# Nanobody substitutions against a Streptomyces DUF732 protein

The target was a DUF732 domain-containing protein from Streptomyces: MNHTRTAIVIAAAGLLLAGCSSSTPPKVDGRPATAVNPSTSSPDQASDTARKSAAEDAVYVLQARKGDPGDFTNTDPSIITSQGHDICKMLDAGQTVENVVARTQQDFNDKATGALIGAAPALCPQHQAKIDAWTAALN

The starting nanobody, numbered sequentially along its chain, was: QLQLVESGGGLVQAGGSMRLSCAASGSIEKYRVGWHRQAPGKQRELVAAILVGNTKYDDSVKGRFTISRDNTKNTVYLQMNSLKVEDTAVYYCARRDRLLDPGPYWGQGTQVTVSS

Modelled complex:
Amino acid sequence: MNHTRTAIVIAAAGLLLAGCSSSTPPKVDGRPATAVNPSTSSPDQASDTARKSAAEDAVYVLQARKGDPGDFTNTDPSIITSQGHDICKMLDAGQTVENVVARTQQDFNDKATGALIGAAPALCPQHQAKIDAWTAALN
Amino acid sequence: QLQLVESGGGLVQAGGSMRLSCAASGSIEKYRVGWHRQAPGKQRELVAAILVGNTKYDDSVKGRFTISRDNTKNTVYLQMNSLKVEDTAVYYCARRDRLLDPGPYWGQGTQVTVSS
């Protein structure tokens, strides 16, 4: 009897790097948007990217809170946005919305899951159509 | 660095009740905190989790277990009622900040043993 979940657990999770699991992952939200360097950009571009990211985060938080006010009104905004960015990373990696829902449901109930995923287009608008299709299918 | 310390485990007869506590060295108020358990020879599995007012329970414990928290003490509780021998496991407290973190912050675990 093999649990697919276990296999997928993976190995992958174990390795990244750094090895030192606990002391290193002080992931404060401040994802370094400019760690990307697709453009060796001027300071003006970095500043504009940071303002756009902050605006997207603010919209995401508002939308998630609107979708599930009981769970998210008093939740630290950085916790909400970190979930949203992780949802977008899974979608960017090619995961289906259904798989992202299943992963999110491991940590959140159905209402919170719907709010977090339903708001994701604020952070990753390229996935809007997929998320809209998923939302429509819930009914 | 966040530390989570479980307590309250021990031996209890089937049908009995027990409350586990998880004391955190930092704030839990706006974080997802939960309990997992690992029985001998089995994989660690989610039992219950809480984020603010949102609760999630494994189907095997619904109606018998209740998760709650006291933000002034940075403590999360698991009230376990109508205990069954199959609830025997090491119970771990966890705090997860992000969906893609490799794993939550874990406590050391507390043993719960339910005798028939």

Nothing was measured in a lab; every structure and effect here is a computed prediction.

## The CDR3 loop

Round 1 was L99K. The binder's leucine lay among target Q83, I87, M90, T104 and D107. Introducing lysine gave much looser predicted binding, and the nanobody could no longer be placed reliably. A charge probably did not suit this partly hydrophobic pocket.

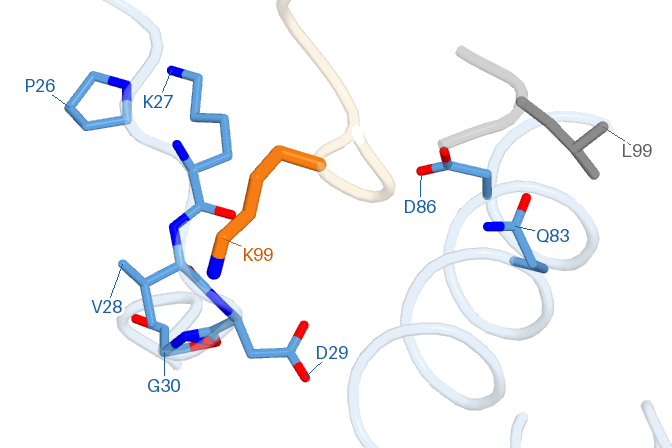
L99K laid onto the earlier pose, with the old side chain gray, the new one orange and target residues, including Q83 and D86, blue. Only one of the repeated predictions is pictured each time, with dashes for its possible hydrogen bonds; the text goes by what most predictions agree on, which may be fewer bonds.

Round 2 was Y31K+D97E+R98L. Of the old residues, only R98 held steady contacts, touching target S82 and forming a salt bridge with D86. With the starting design as baseline, the set lowered predicted affinity and left the pose uncertain. The lost positive charge at 98 was a plausible cause, though not isolated.

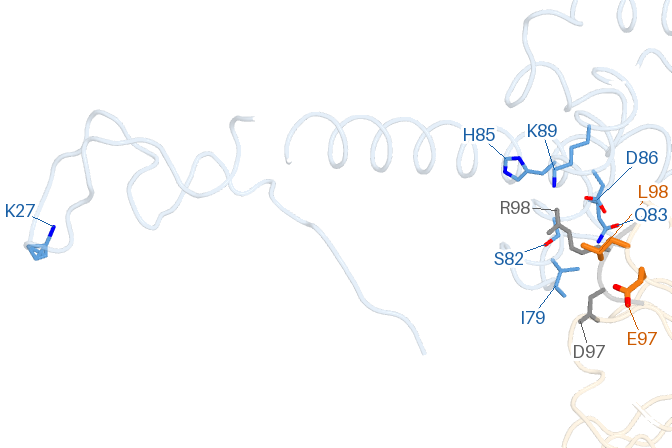
R98L and D97E near target S82, Q83, D86 and K89.

## CDR1 and CDR2

Round 3 was I28V, at a CDR1 position without a lasting target contact. Following the substitution, the complex showed improved computed binding, and this became the current lead. The valine made no steady contact either, but the pose shifted and binder R32 lost a hydrogen bond to the target D107 backbone. The contacts did not explain the gain.

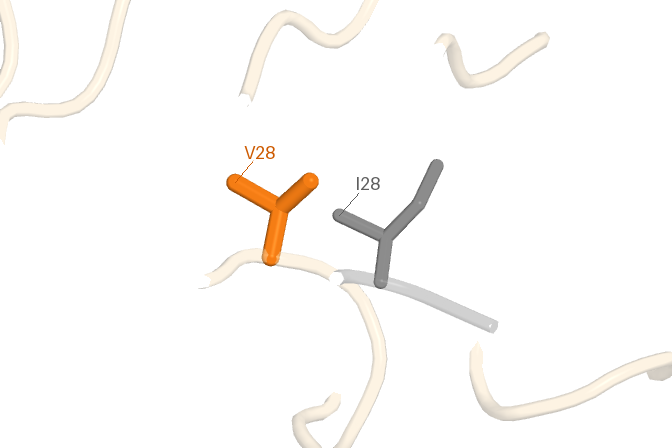
I28V, with no target residue close enough to draw.

Round 4 was N54S+T55I+P104L. Binder N54 hydrogen-bonded to target N109, while the other two had no regular partner. The predicted binding call was an improvement, and all three were carried forward. S54 only grazed N109, but in a shifted pose binder Y31 met target I79, and binder V52 traded target T75 for D71 and a backbone hydrogen bond with D107. No single substitution could be credited.

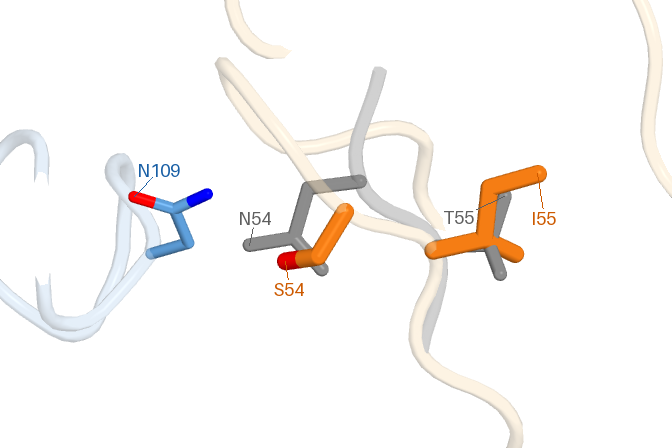
N54S and T55I beside target N109, with the old binder laid onto the new pose.

Round 5 was G53T+S54H+D97L. The backbones of binder G53 and D97 hydrogen-bonded to target N109 and Q83 respectively, and S54 brushed N109. With the three introduced, modelled binding was far looser and no dependable pose emerged. Larger side chains may have crowded the CDR2 turn, but D97L could also have contributed.

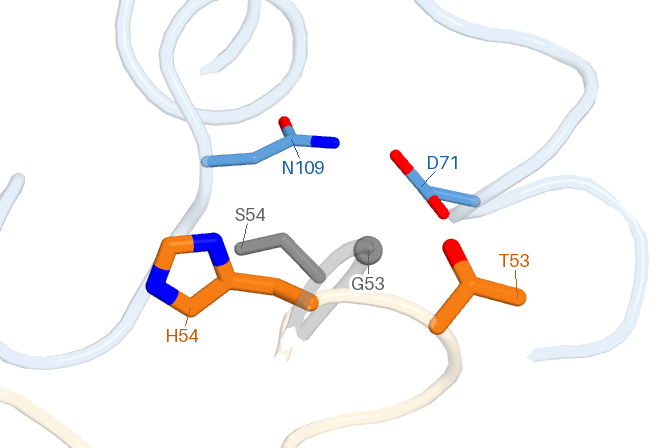
S54H and G53T laid onto the earlier pose, near target D71 and N109.

Round 6 was K30L, replacing a CDR1 lysine that rested against target T75. Relative to the current lead, it sharply lowered predicted affinity. The leucine kept T75 and also reached target I79, so the contacts offered no clear reason for the drop.

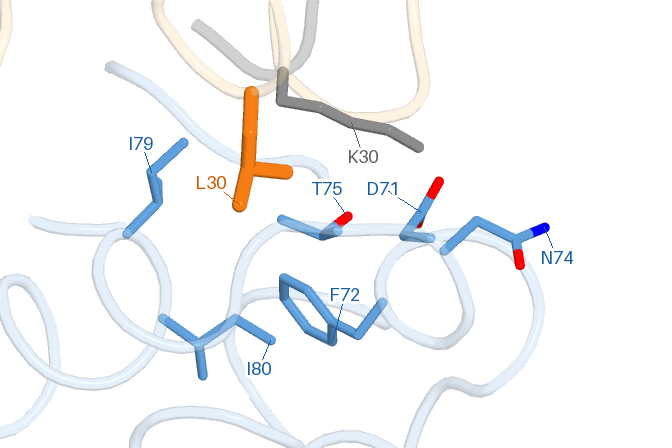
K30L near target F72, T75 and I79.

## CDR3 and position 52 of CDR2

Round 7 was L99R. The leucine still occupied its pocket, now also touching target F108. Following the substitution, computed binding was badly impaired, with no trustworthy placement. As with lysine, a long cationic side chain seemed a poor match for target I87 and M90, especially with the target's own R103 nearby.

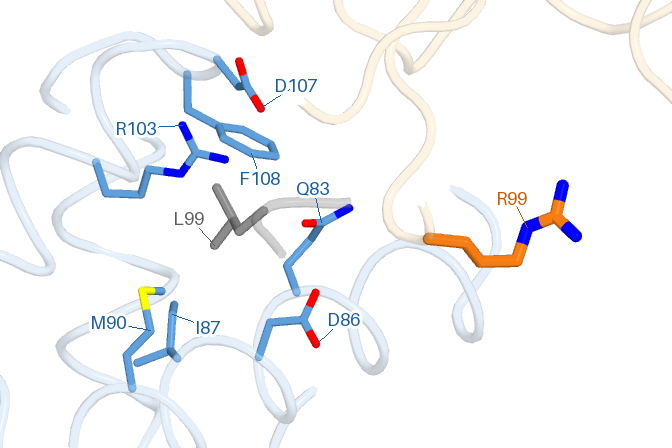
L99R laid onto the earlier pose, among target I87, M90, R103 and F108.

Round 8 was V52L+S54N+R98H. Binder V52 touched target D71 and F108 and made backbone hydrogen bonds with D107 and N109; S54 grazed target N109, and R98 paired with target D86. The predicted call was much weaker binding, and the pose was unresolved. Extra bulk at 52 and a mostly neutral histidine at 98 were both suspects.

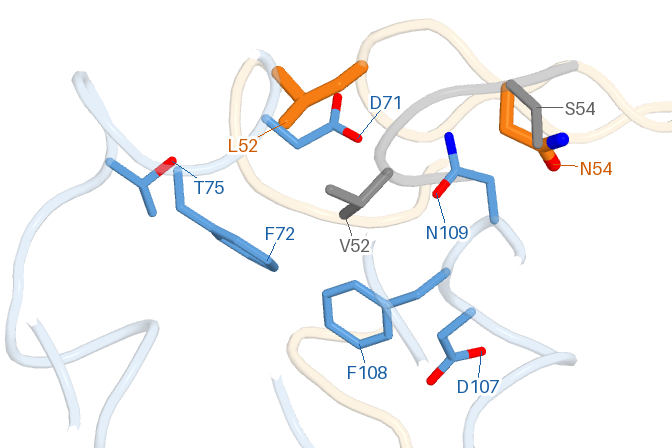
V52L and S54N laid onto the earlier pose, near target D71, F108 and N109.

Round 9 was L100V, where the leucine leaned on target D86, K89 and M90. Introducing valine gave tighter predicted binding and a new lead. V100 kept D86 and M90, while binder R98 gained a backbone hydrogen bond to target R103 and a few neighboring contacts were lost. The shorter side chain may have let CDR3 settle more comfortably.

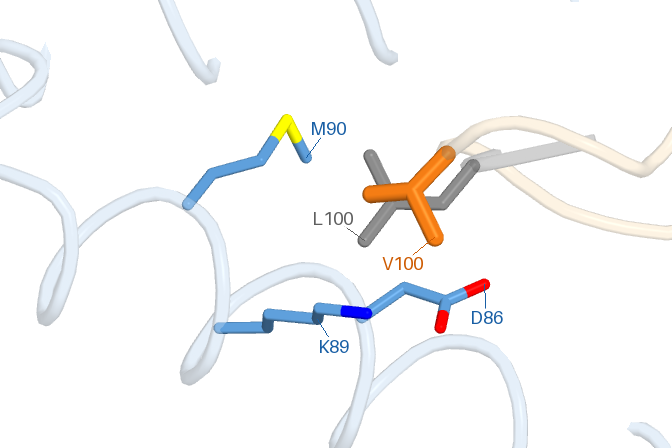
L100V beside target D86, K89 and M90.

Round 10 was V52I, at the valine lying against target D71 and F108. Taking the current lead as baseline, it greatly lowered expected affinity. Isoleucine touched target F72 and F108, but the backbone hydrogen bonds with D107 and N109 disappeared, as did the one from binder R98 to target R103. One extra carbon was probably enough to displace the loop.

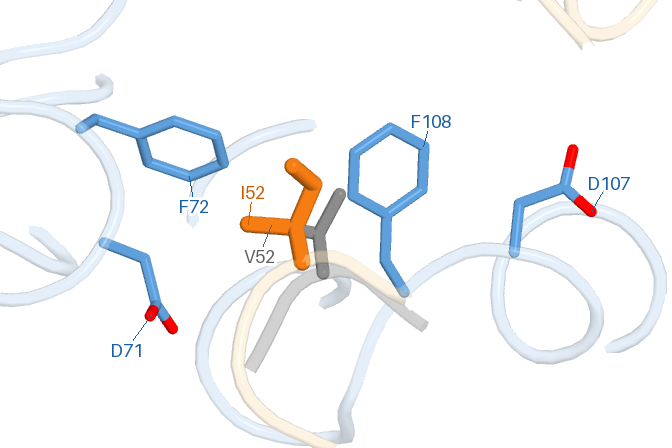
V52I near target D71, F72, D107 and F108.

Round 11 was V52A, replacing the same valine with the same contacts. After the substitution, the complex showed improved modelled binding and became the current lead. The pose shifted: A52 gave up its backbone bonds and sat against target F72 and T75, binder G53 bonded backbone to backbone with target D71, and binder S54 engaged target F108 and the N109 backbone. A smaller residue likely let the turn seat better.

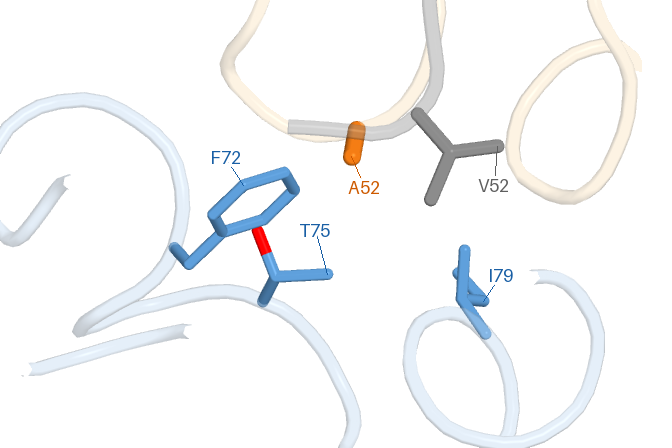
V52A near target F72, T75 and I79, with the old binder laid onto the new pose.

## Binder R98 and the CDR2 turn

Round 12 was R98G. The arginine formed a salt bridge with target D86, despite the like charge of target K89 close by. The computed call was far weaker binding, with no reliable pose. This lone substitution suggested that the bridge outweighed any repulsion, although glycine's flexibility may also have unsettled the loop.

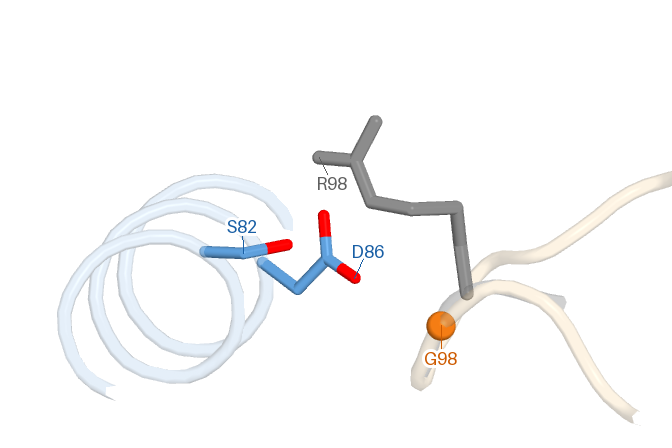
R98G beside target S82 and D86.

Round 13 was L51F+S54N+R98S. Binder L51 touched target F108, S54 contacted target D71, F108 and N109, and R98 held its salt bridge. Introducing the set loosened predicted binding. F51 additionally reached target I79 and Q83, and N54 added a hydrogen bond to D71, but binder G53 lost its own. S98 hydrogen-bonded to target D86, perhaps only a partial replacement for the charge pair.

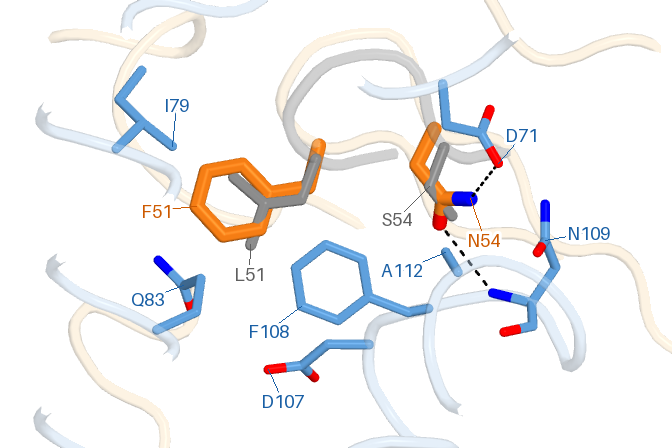
S54N and L51F near target D71, I79, Q83, F108 and N109.

Round 14 was G53R, at the glycine bonded to the target D71 backbone. Against the current lead, it kept predicted affinity near baseline and was not carried forward. The arginine lost that bond but lay against target D71 and N74, which may have been a roughly even trade.

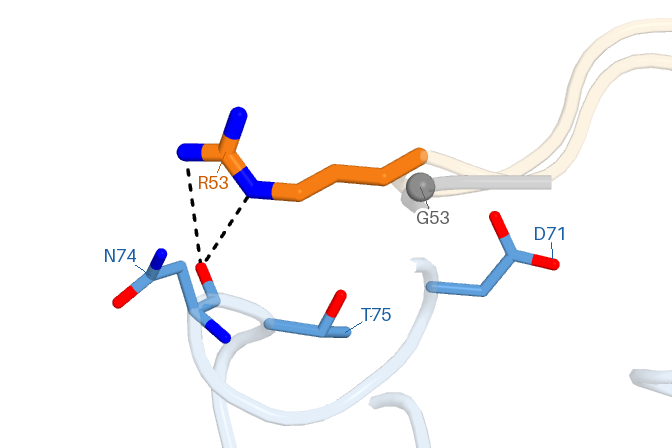
G53R beside target D71, N74 and T75.

Round 15 was G53R+S54N+R98S, at residues bonded to target D71, N109 and D86 respectively. Following these substitutions, computed binding was impaired. R53 touched target N74, N54 hydrogen-bonded to target D71, and S98 again offered D86 only a hydrogen bond. Since G53R alone had changed little, S54N+R98S was the likelier cause.

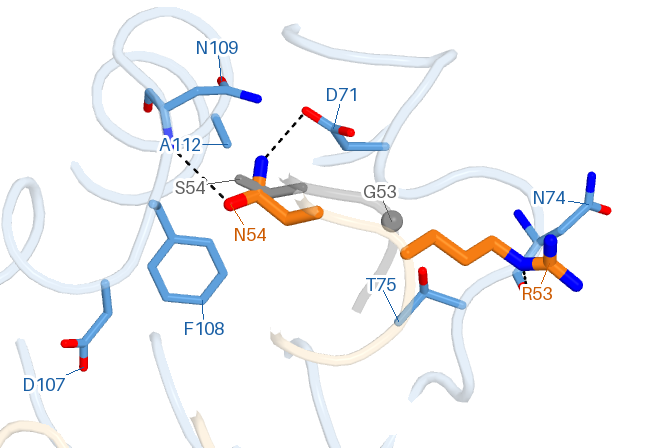
S54N and G53R near target D71, N74, F108 and N109.

## The interface as a whole

The best design carried I28V+V52A+N54S+T55I+L100V+P104L. Its interface was confidently modelled, and it was predicted to bind far better than the start: QLQLVESGGGLVQAGGSMRLSCAASGSVEKYRVGWHRQAPGKQRELVAAILAGSIKYDDSVKGRFTISRDNTKNTVYLQMNSLKVEDTAVYYCARRDRLVDPGLYWGQGTQVTVSS

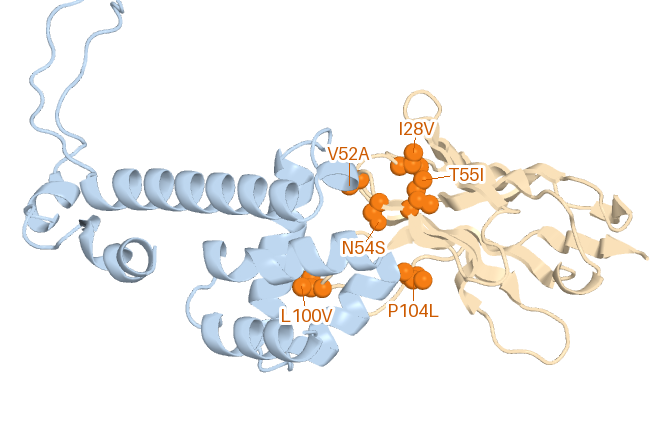
The final complex, with the target pale blue, the binder pale orange and side chains that differ from the start as orange spheres.

In CDR3, the predictions favored hydrophobic leucine at 99 against target I87, M90 and T104, arginine at 98 to pair with target D86, and valine over leucine at 100. Binder R32 and R96 also formed salt bridges with target D107, though neither was varied.

In CDR2, they favored a small residue at 52, with alanine beside target F72 and T75. Serine at 54 hydrogen-bonded to target N109, although its contribution was never isolated, and position 53 tolerated arginine. In CDR1, valine at 28 and lysine at 30 were preferred for unclear reasons.

The predictions argued against a positive charge at 99, extra bulk at 52, leucine at 30 and giving up R98.